The target is a tetratricopeptide repeat protein from Acinetobacter.

Target sequence: MNLKEAKEIFEQAIEANRNDNIDKAIELFSQIGKTSNEMKEIYAKAQLNLGNLLSDLKRFSEAEQAYKNVLRADRVESYASAQFNLG

Starting binder: MSEEEKEEIKEKKEHLIEIAELAYLANEVMLDKMKDKKDSDEYKDMEKKLKKLKKELKKDKKKEASEEAIDEIRDILRKFKDLFRNVIIEH

Modelled complex:
Amino acid sequence: MNLKEAKEIFEQAIEANRNDNIDKAIELFSQIGKTSNEMKEIYAKAQLNLGNLLSDLKRFSEAEQAYKNVLRADRVESYASAQFNLG
Amino acid sequence: MSEEEKEEIKEKKEHLIEIAELAYLANEVMLDKMKDKKDSDEYKDMEKKLKKLKKELKKDKKKEASEEAIDEIRDILRKFKDLFRNVIIEH
Repeated sequence: MNLKEAKEIFEQAIEANRNDNIDKAIELFSQIGKTSNEMKEIYAKAQLNLGNLLSDLKRFSEAEQAYKNVLRADRVESYASAQFNLG
Repeated sequence: MSEEEKEEIKEKKEHLIEIAELAYLANEVMLDKMKDKKDSDEYKDMEKKLKKLKKELKKDKKKEASEEAIDEIRDILRKFKDLFRNVIIEH
């Protein structure tokens, strides 16, 4: 999957969510993988949306993993660890 | 309420707090990726809401565990979703 295809799937997922097709939105966001450096940003965005949708459905173990994937998508883990420990 | 029921509610609240703290950090990362738009009304509104939600989460973390406290934390999680909806993702 290239970045152009991932952006199209992301837009479809957003539209599905706006139409309350939550299961479809989850499926579409899940198709966006971390396959290259150029995909890191859209992958992080997809995982954030996924975590929020899963949290709304009370699927908390899956939501936790999605949120952790946001934090791991870049150098964010170092930042997140520092902020979390300041808590 | 039995001691077992009190402990179950406490563990449920603690787990939900962990999820909410992760959600907060994920939203903070996404807001930081938008800092090139920091002068926009949209960015400023999201920043303000994120700070407010962090303060609300800190208050709920300190509260005694109860179904009411758990429901408040769930509302915070829903509000994190609303923050993301205010971000135009095609950017």

All structures and binding outcomes here were predicted by computation, and none was measured.

The first candidate, p.Leu25Glu, was expected to be a far weaker binder than the start. Leu25, on binder helix 1, had rested against target Leu71, Ala80 and Phe84, whereas the glutamate version had no reliable docking position. A carboxylate probably paid too much to shed its water against that greasy patch.

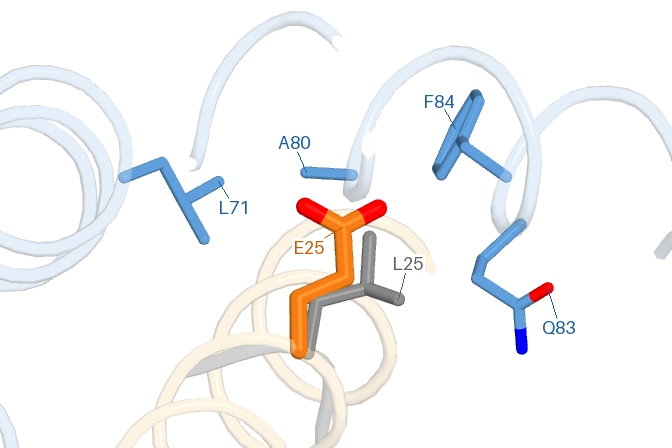
p.Leu25Glu overlaid on the earlier pose near target Leu71, Ala80 and Phe84, with the old side chain gray, the new one orange and target residues blue. Each close-up shows one of several predicted models, with close polar atoms joined by dashes; the text goes by what most predictions agree on, which may be fewer bonds.

One turn along, p.Val29Glu was predicted to destabilize the complex severely. Val29 had touched target Val70 and Val76, and the variant could not be placed with confidence. In the starting design, at least, this spot seemed to need a nonpolar contact.

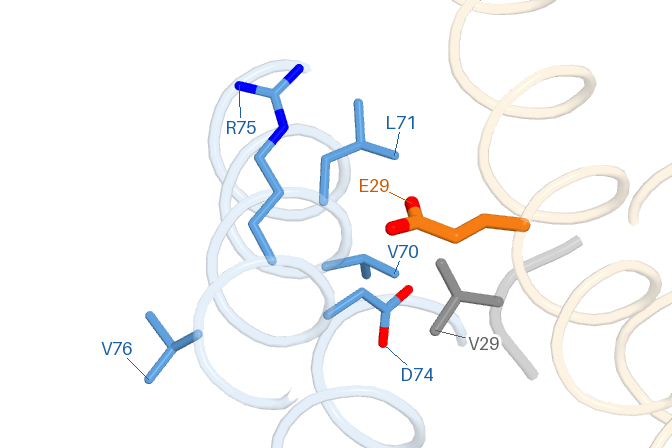
p.Val29Glu beside target Val70, Asp74 and Val76.

Next came p.Ile19Val + p.Asn27His + p.Ile89Glu, expected to be a stronger binder. Val19 kept isoleucine's contacts with target Phe60, Glu64 and Tyr67. Asn27 had only grazed target Leu48, while His27 packed against it and hydrogen-bonded to target Asn52. On helix 3, Glu89 exchanged target Phe10 and Lys45 for Ile14 and a salt bridge to Arg18. Binder His15 also gained a hydrogen bond to target Glu64, and binder Val29 left target Val76. The edits could not be credited separately, and all were carried forward.

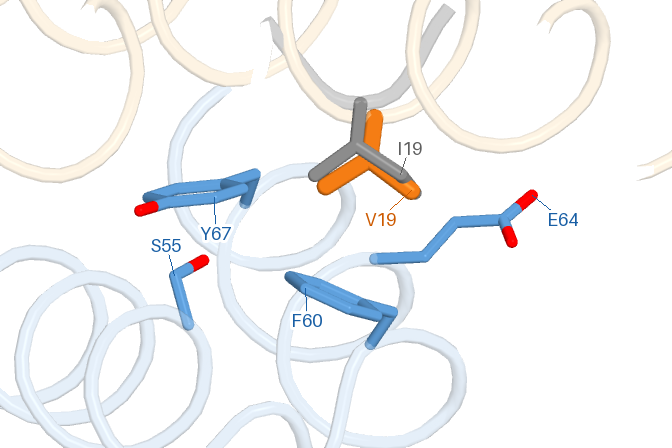
p.Ile19Val among target Phe60, Glu64 and Tyr67.

Against the best design so far, p.Leu25Glu + p.His27Gln + p.His91Asn was expected to be a much weaker binder, and its docking was uncertain. Leu25 had lain on target Leu71, Ala82 and Leu86, His27 had bonded to target Asn52, and His91 had lacked a steady partner. Glu25, already harmful alone, was the likeliest cause.

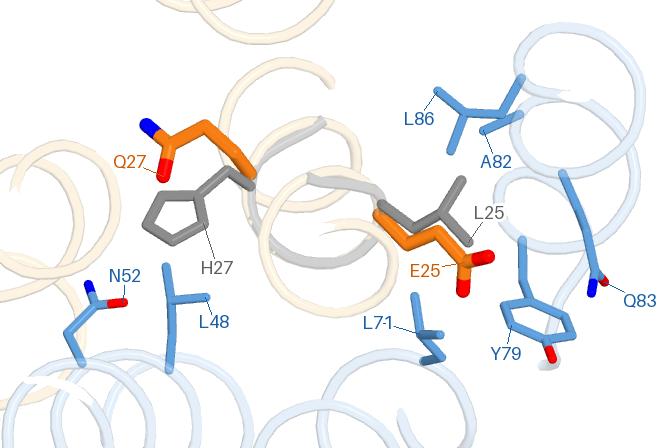
p.Leu25Glu and p.His27Gln overlaid on the earlier pose near target Leu48, Asn52 and Leu71.

The single edit p.Lys81Gly was predicted to stabilize the complex and was kept. Lys81, on helix 3, had packed against target Asn52 and formed a salt bridge with Asp56, while glycine merely brushed Asn52. The contacts did not explain the gain, though relief of crowding was one possibility.

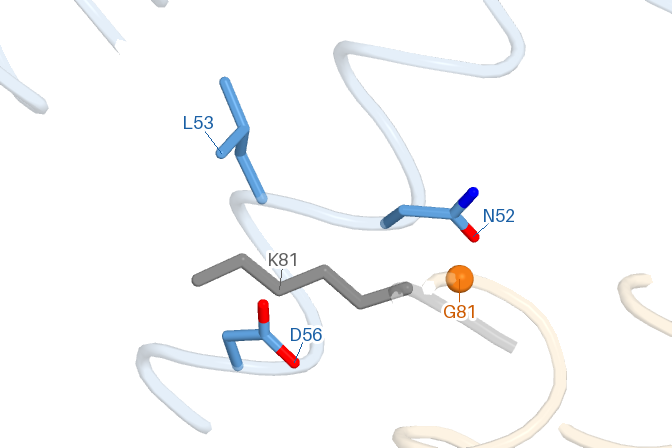
p.Lys81Gly near target Asn52 and Asp56.

With p.Leu16Pro + p.Ala26Leu + p.Arg78Met, the prediction was a heavily destabilized complex with no dependable pose. Leu16 had contacted target Phe60, Ala26 had nestled against target Tyr67 and Val70, and Arg78 had skimmed target Asp56. Proline may have disrupted helix 1, and leucine may have overfilled alanine's space.

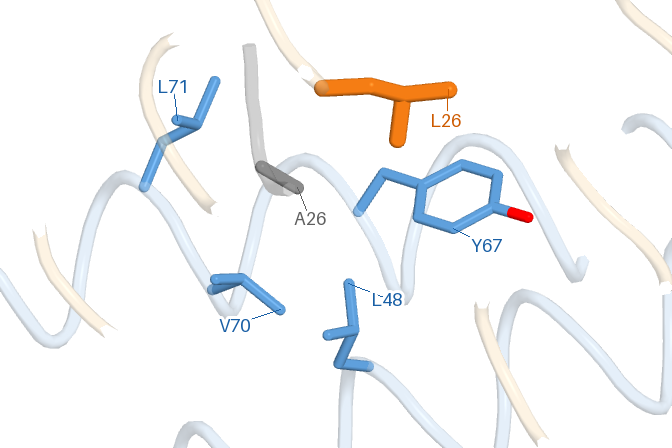
p.Ala26Leu overlaid on the earlier pose by target Leu48, Tyr67 and Val70.

The candidate p.Ile17Leu + p.Ile88Leu + p.Glu90Ala was expected to bind about as well as the best design so far. Binder position 17 had no lasting contact either way. Leu88 kept isoleucine's packing on target Leu48 and Asn49, adding a backbone hydrogen bond to the latter. Ala90 replaced a charge clash with target Glu11 by contact with Phe10. These tidier contacts brought no net gain, and the edits were not retained.

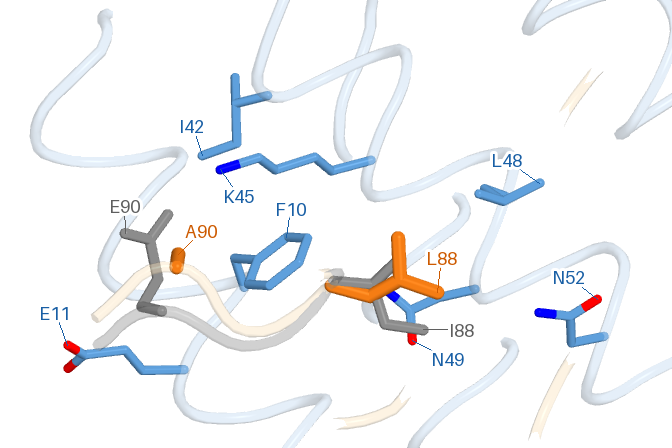
p.Ile88Leu and p.Glu90Ala near target Phe10, Glu11, Leu48 and Asn49.

For p.Ala26Leu + p.Lys61Arg + p.Arg78Glu, a far weaker binder was expected. No trustworthy pose emerged. Besides enlarging Ala26, the edits changed helix 2's Lys61, which had touched target Leu86, and put an acid where Arg78 had approached target Asp56. Crowding and charge repulsion were both plausible.

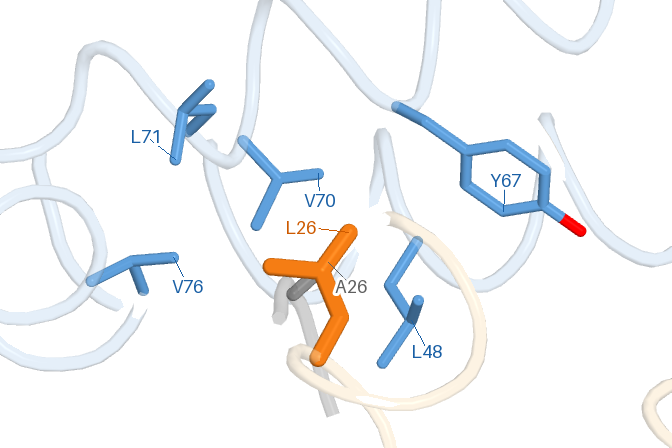
p.Ala26Leu with target Tyr67, Val70 and Leu71.

Alone, p.Ile88Val was predicted to leave stability essentially unchanged and was not adopted. The shorter side chain stayed on target Asn49 and traded Leu48 for Phe10, suggesting that this site accepted several aliphatic shapes.

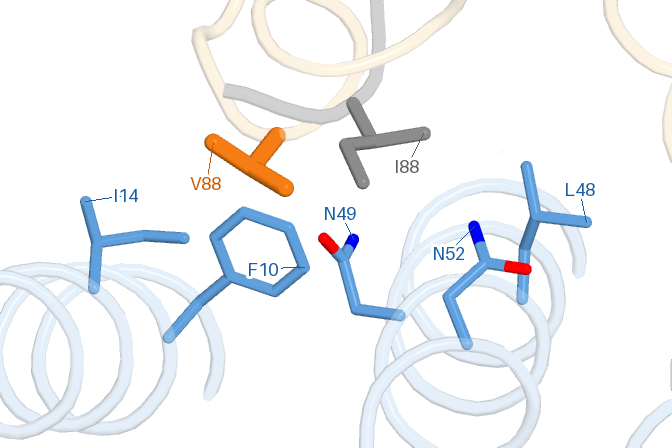
p.Ile88Val near target Phe10, Leu48 and Asn49.

The combination p.Leu16Val + p.Leu22Asn + p.Glu89Trp was expected to be a weaker binder. Val16 no longer reached target Phe60. Asn22 kept leucine's contacts with target Glu64 and Lys68 and hydrogen-bonded to Glu64, but binder His15 lost its own bond there. Trp89 gave up target Ile14 and Arg18 for a backbone hydrogen bond to Lys45. The new bonds apparently did not repay those losses.

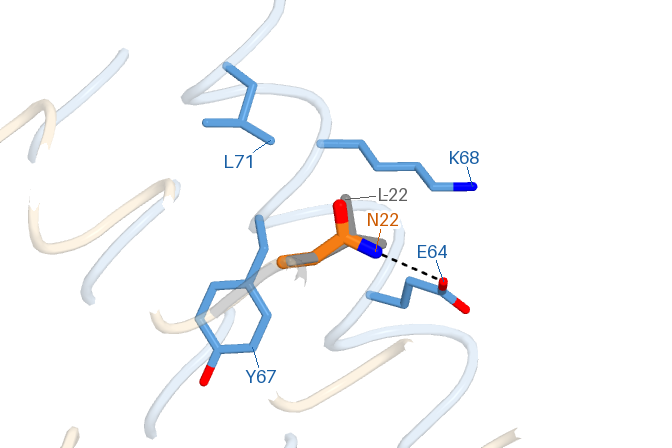
p.Leu22Asn beside target Glu64 and Lys68.

Then p.Val29Glu + p.Arg74Glu + p.His91Asn was predicted to stabilize the complex, becoming the best design so far. Binder Arg74, on helix 3, had faced the like charge of target Lys58; glutamate made that a salt bridge while still touching target Phe60. Unlike the histidine, Asn91 packed on target Lys45 and made a backbone hydrogen bond to it. Glu29 was tolerated despite sitting near target Asp74, perhaps because Val29 had already lost its nonpolar partners. The charge reversal was an appealing explanation, but was never tested alone.

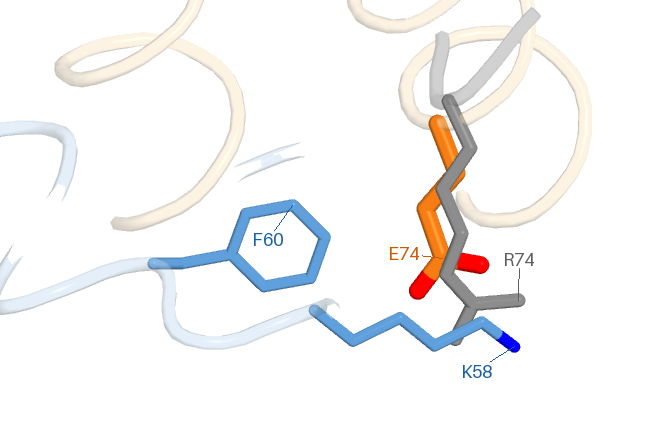
p.Arg74Glu with target Lys58 and Phe60.

A much weaker binder was expected from p.Leu16His + p.Glu18Pro + p.Glu89Leu. His16 lost target Phe60, and Leu89 moved from target Ile14 to Lys45. Pro18 removed a repulsion with target Glu64 but probably distorted helix 1, since proline lacks the amide hydrogen a helix needs. The binder shifted, and its His15 let go of target Ser61 and Glu64.

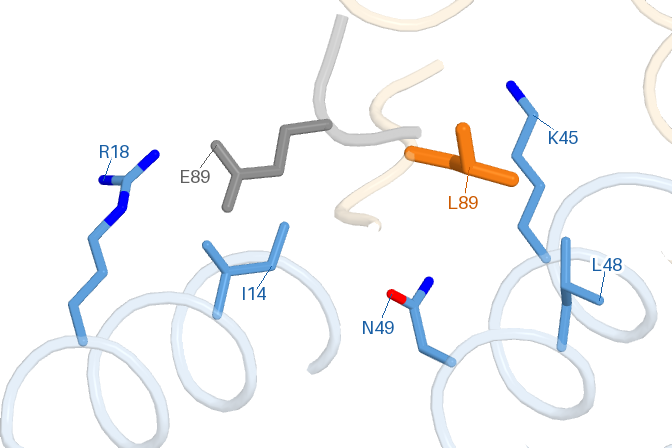
p.Glu89Leu near target Ile14, Arg18 and Lys45.

The edits p.Val19Ile + p.Glu29Val + p.Gly81Asn were predicted to destabilize the complex. Ile19 made the same contacts as valine. Val29 relieved the repulsion with target Asp74 but hardly reached its neighbors, and Asn81 restored packing on target Asn52. Binder His15 lost target Ser61. The contacts explained little, although the result fitted a preference for glycine at position 81.

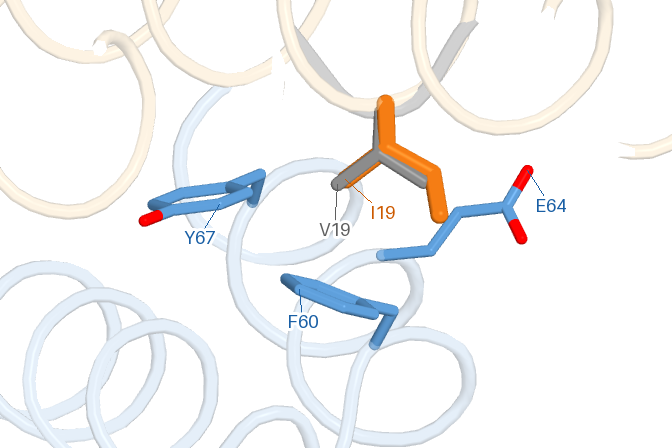
p.Val19Ile against target Phe60, Glu64 and Tyr67.

The candidate p.Ala26Leu + p.Lys33Arg + p.Arg78Ala was expected to be a weaker binder. Leu26 added target Leu48 and Leu71 to alanine's contacts, yet binder Val19 lost target Phe60 and binder Leu22 lost target Glu64, as though the bulk had nudged helix 1. Arg33 preserved lysine's salt bridge to target Asp74 but came near the positive Arg75. Ala78, like the arginine, remained peripheral.

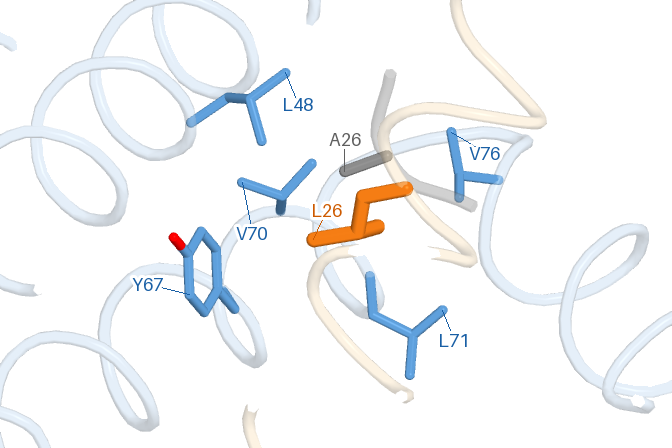
p.Ala26Leu among target Leu48, Tyr67, Val70 and Leu71.

Destabilization was predicted for p.Leu25Glu + p.His27Tyr + p.Met30Glu. Glu25 stayed on target Leu71, again setting charge against a nonpolar group, while Tyr27 preserved histidine's hydrogen bond to target Asn52. Met30 had spanned target Ala44, Lys45 and Leu48; glutamate kept only Leu48 and approached the negative Asp74. The acids probably outweighed a new salt bridge between binder Arg85 and target Asp56.

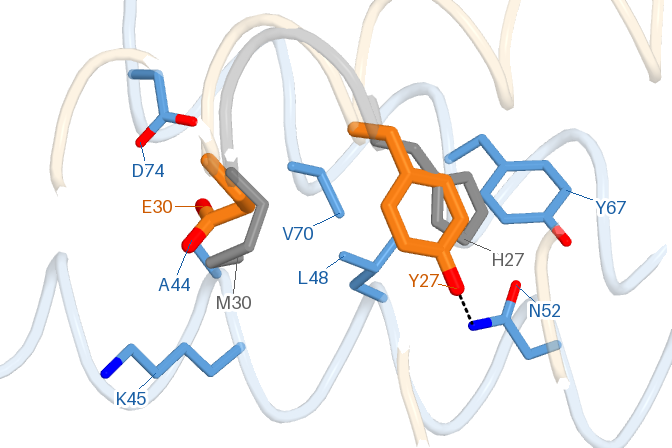
p.His27Tyr and p.Met30Glu near target Lys45, Leu48, Asn52 and Asp74.

With p.Glu18Ile + p.Ala26Val + p.Glu74Trp, the design was expected to be a weaker binder. Ile18 removed the repulsion with target Glu64 but made only glancing contact. Val26 reached further than alanine, to target Leu48 and Leu71, while binder Met30 lost target Ala44 and Lys45. Trp74 packed on target Lys58 and hydrogen-bonded to the Ser55 backbone, but forfeited the salt bridge. Extra bulk seemed a poor substitute for fit and charge pairing.

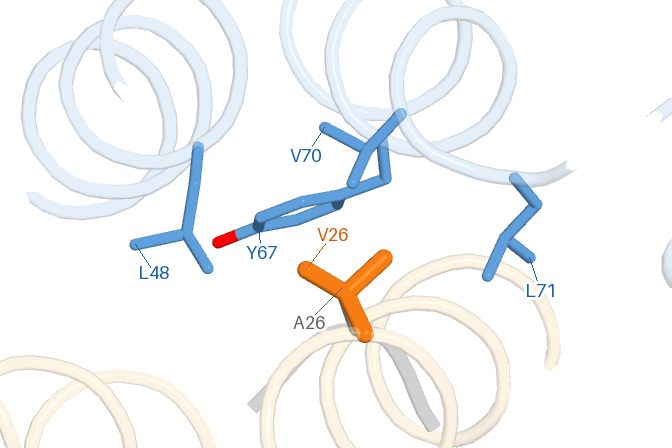
p.Ala26Val among target Leu48, Tyr67, Val70 and Leu71.

The set p.Glu21Gln + p.Leu77Ser + p.Phe84His was predicted to destabilize the complex greatly. Gln21 packed on target Tyr79 and Phe84, and His84 on target Leu48, where their predecessors had made little contact. However, Ser77 on helix 3 nearly lost leucine's hold on target Phe60, and binder Lys33 lost its salt bridge to target Asp74. Those losses probably mattered more than new salt bridges from binder Glu28 and Glu29 to target Arg75.

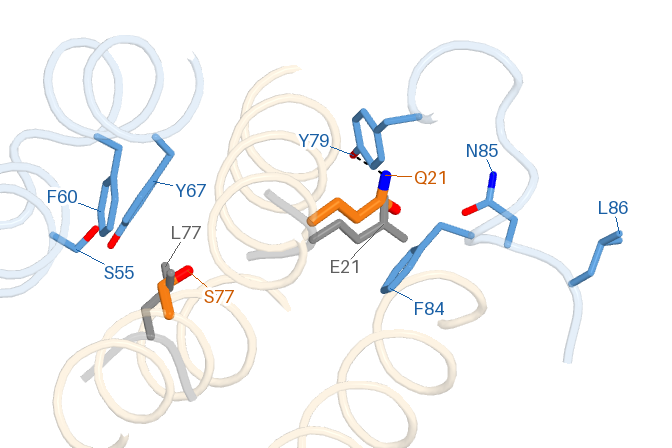
p.Glu21Gln and p.Leu77Ser near target Phe60, Tyr79 and Phe84.

The overall best design carried p.Ile19Val + p.Asn27His + p.Val29Glu + p.Arg74Glu + p.Lys81Gly + p.Ile89Glu + p.His91Asn. It was expected to be a far stronger binder than the start, with a confidently modelled interface.

Final binder: MSEEEKEEIKEKKEHLIEVAELAYLAHEEMLDKMKDKKDSDEYKDMEKKLKKLKKELKKDKKKEASEEAIDEIEDILRKFGDLFRNVIEEN

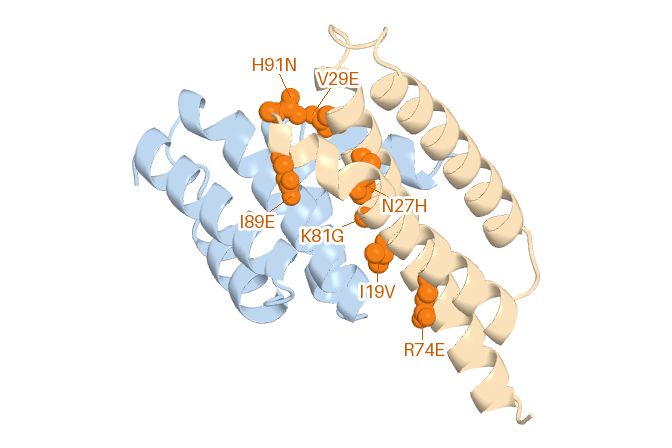
The final complex, with the target pale blue, the binder pale orange and side chains changed from the start as orange spheres.

For this target, the predictions favored a nonpolar face on helix 1, supported by helix 3. Binder Leu16, Val19 and Leu77 covered target Phe60, Leu22 lay along target Glu64 and Lys68, Leu25 met target Leu71, and Met30 reached target Ala44, Lys45 and Leu48. Small side chains were favored at binder Ala26, against target Tyr67 and Val70, and at Gly81, while position 88 accepted isoleucine, leucine or valine.

Around that core, the favored design paired binder His15 with target Glu64, His27 with target Asn52, Lys33 with target Asp74, Glu74 with target Lys58, Glu89 with target Ile14 and Asn91 with target Lys45. The predictions argued against glutamate at binder position 25, and at 29 while it faced nonpolar residues. On the less certain evidence of combined edits, they also disfavored proline in helix 1, bulk at 26, an acid at 30 and loss of the leucines on target Phe60.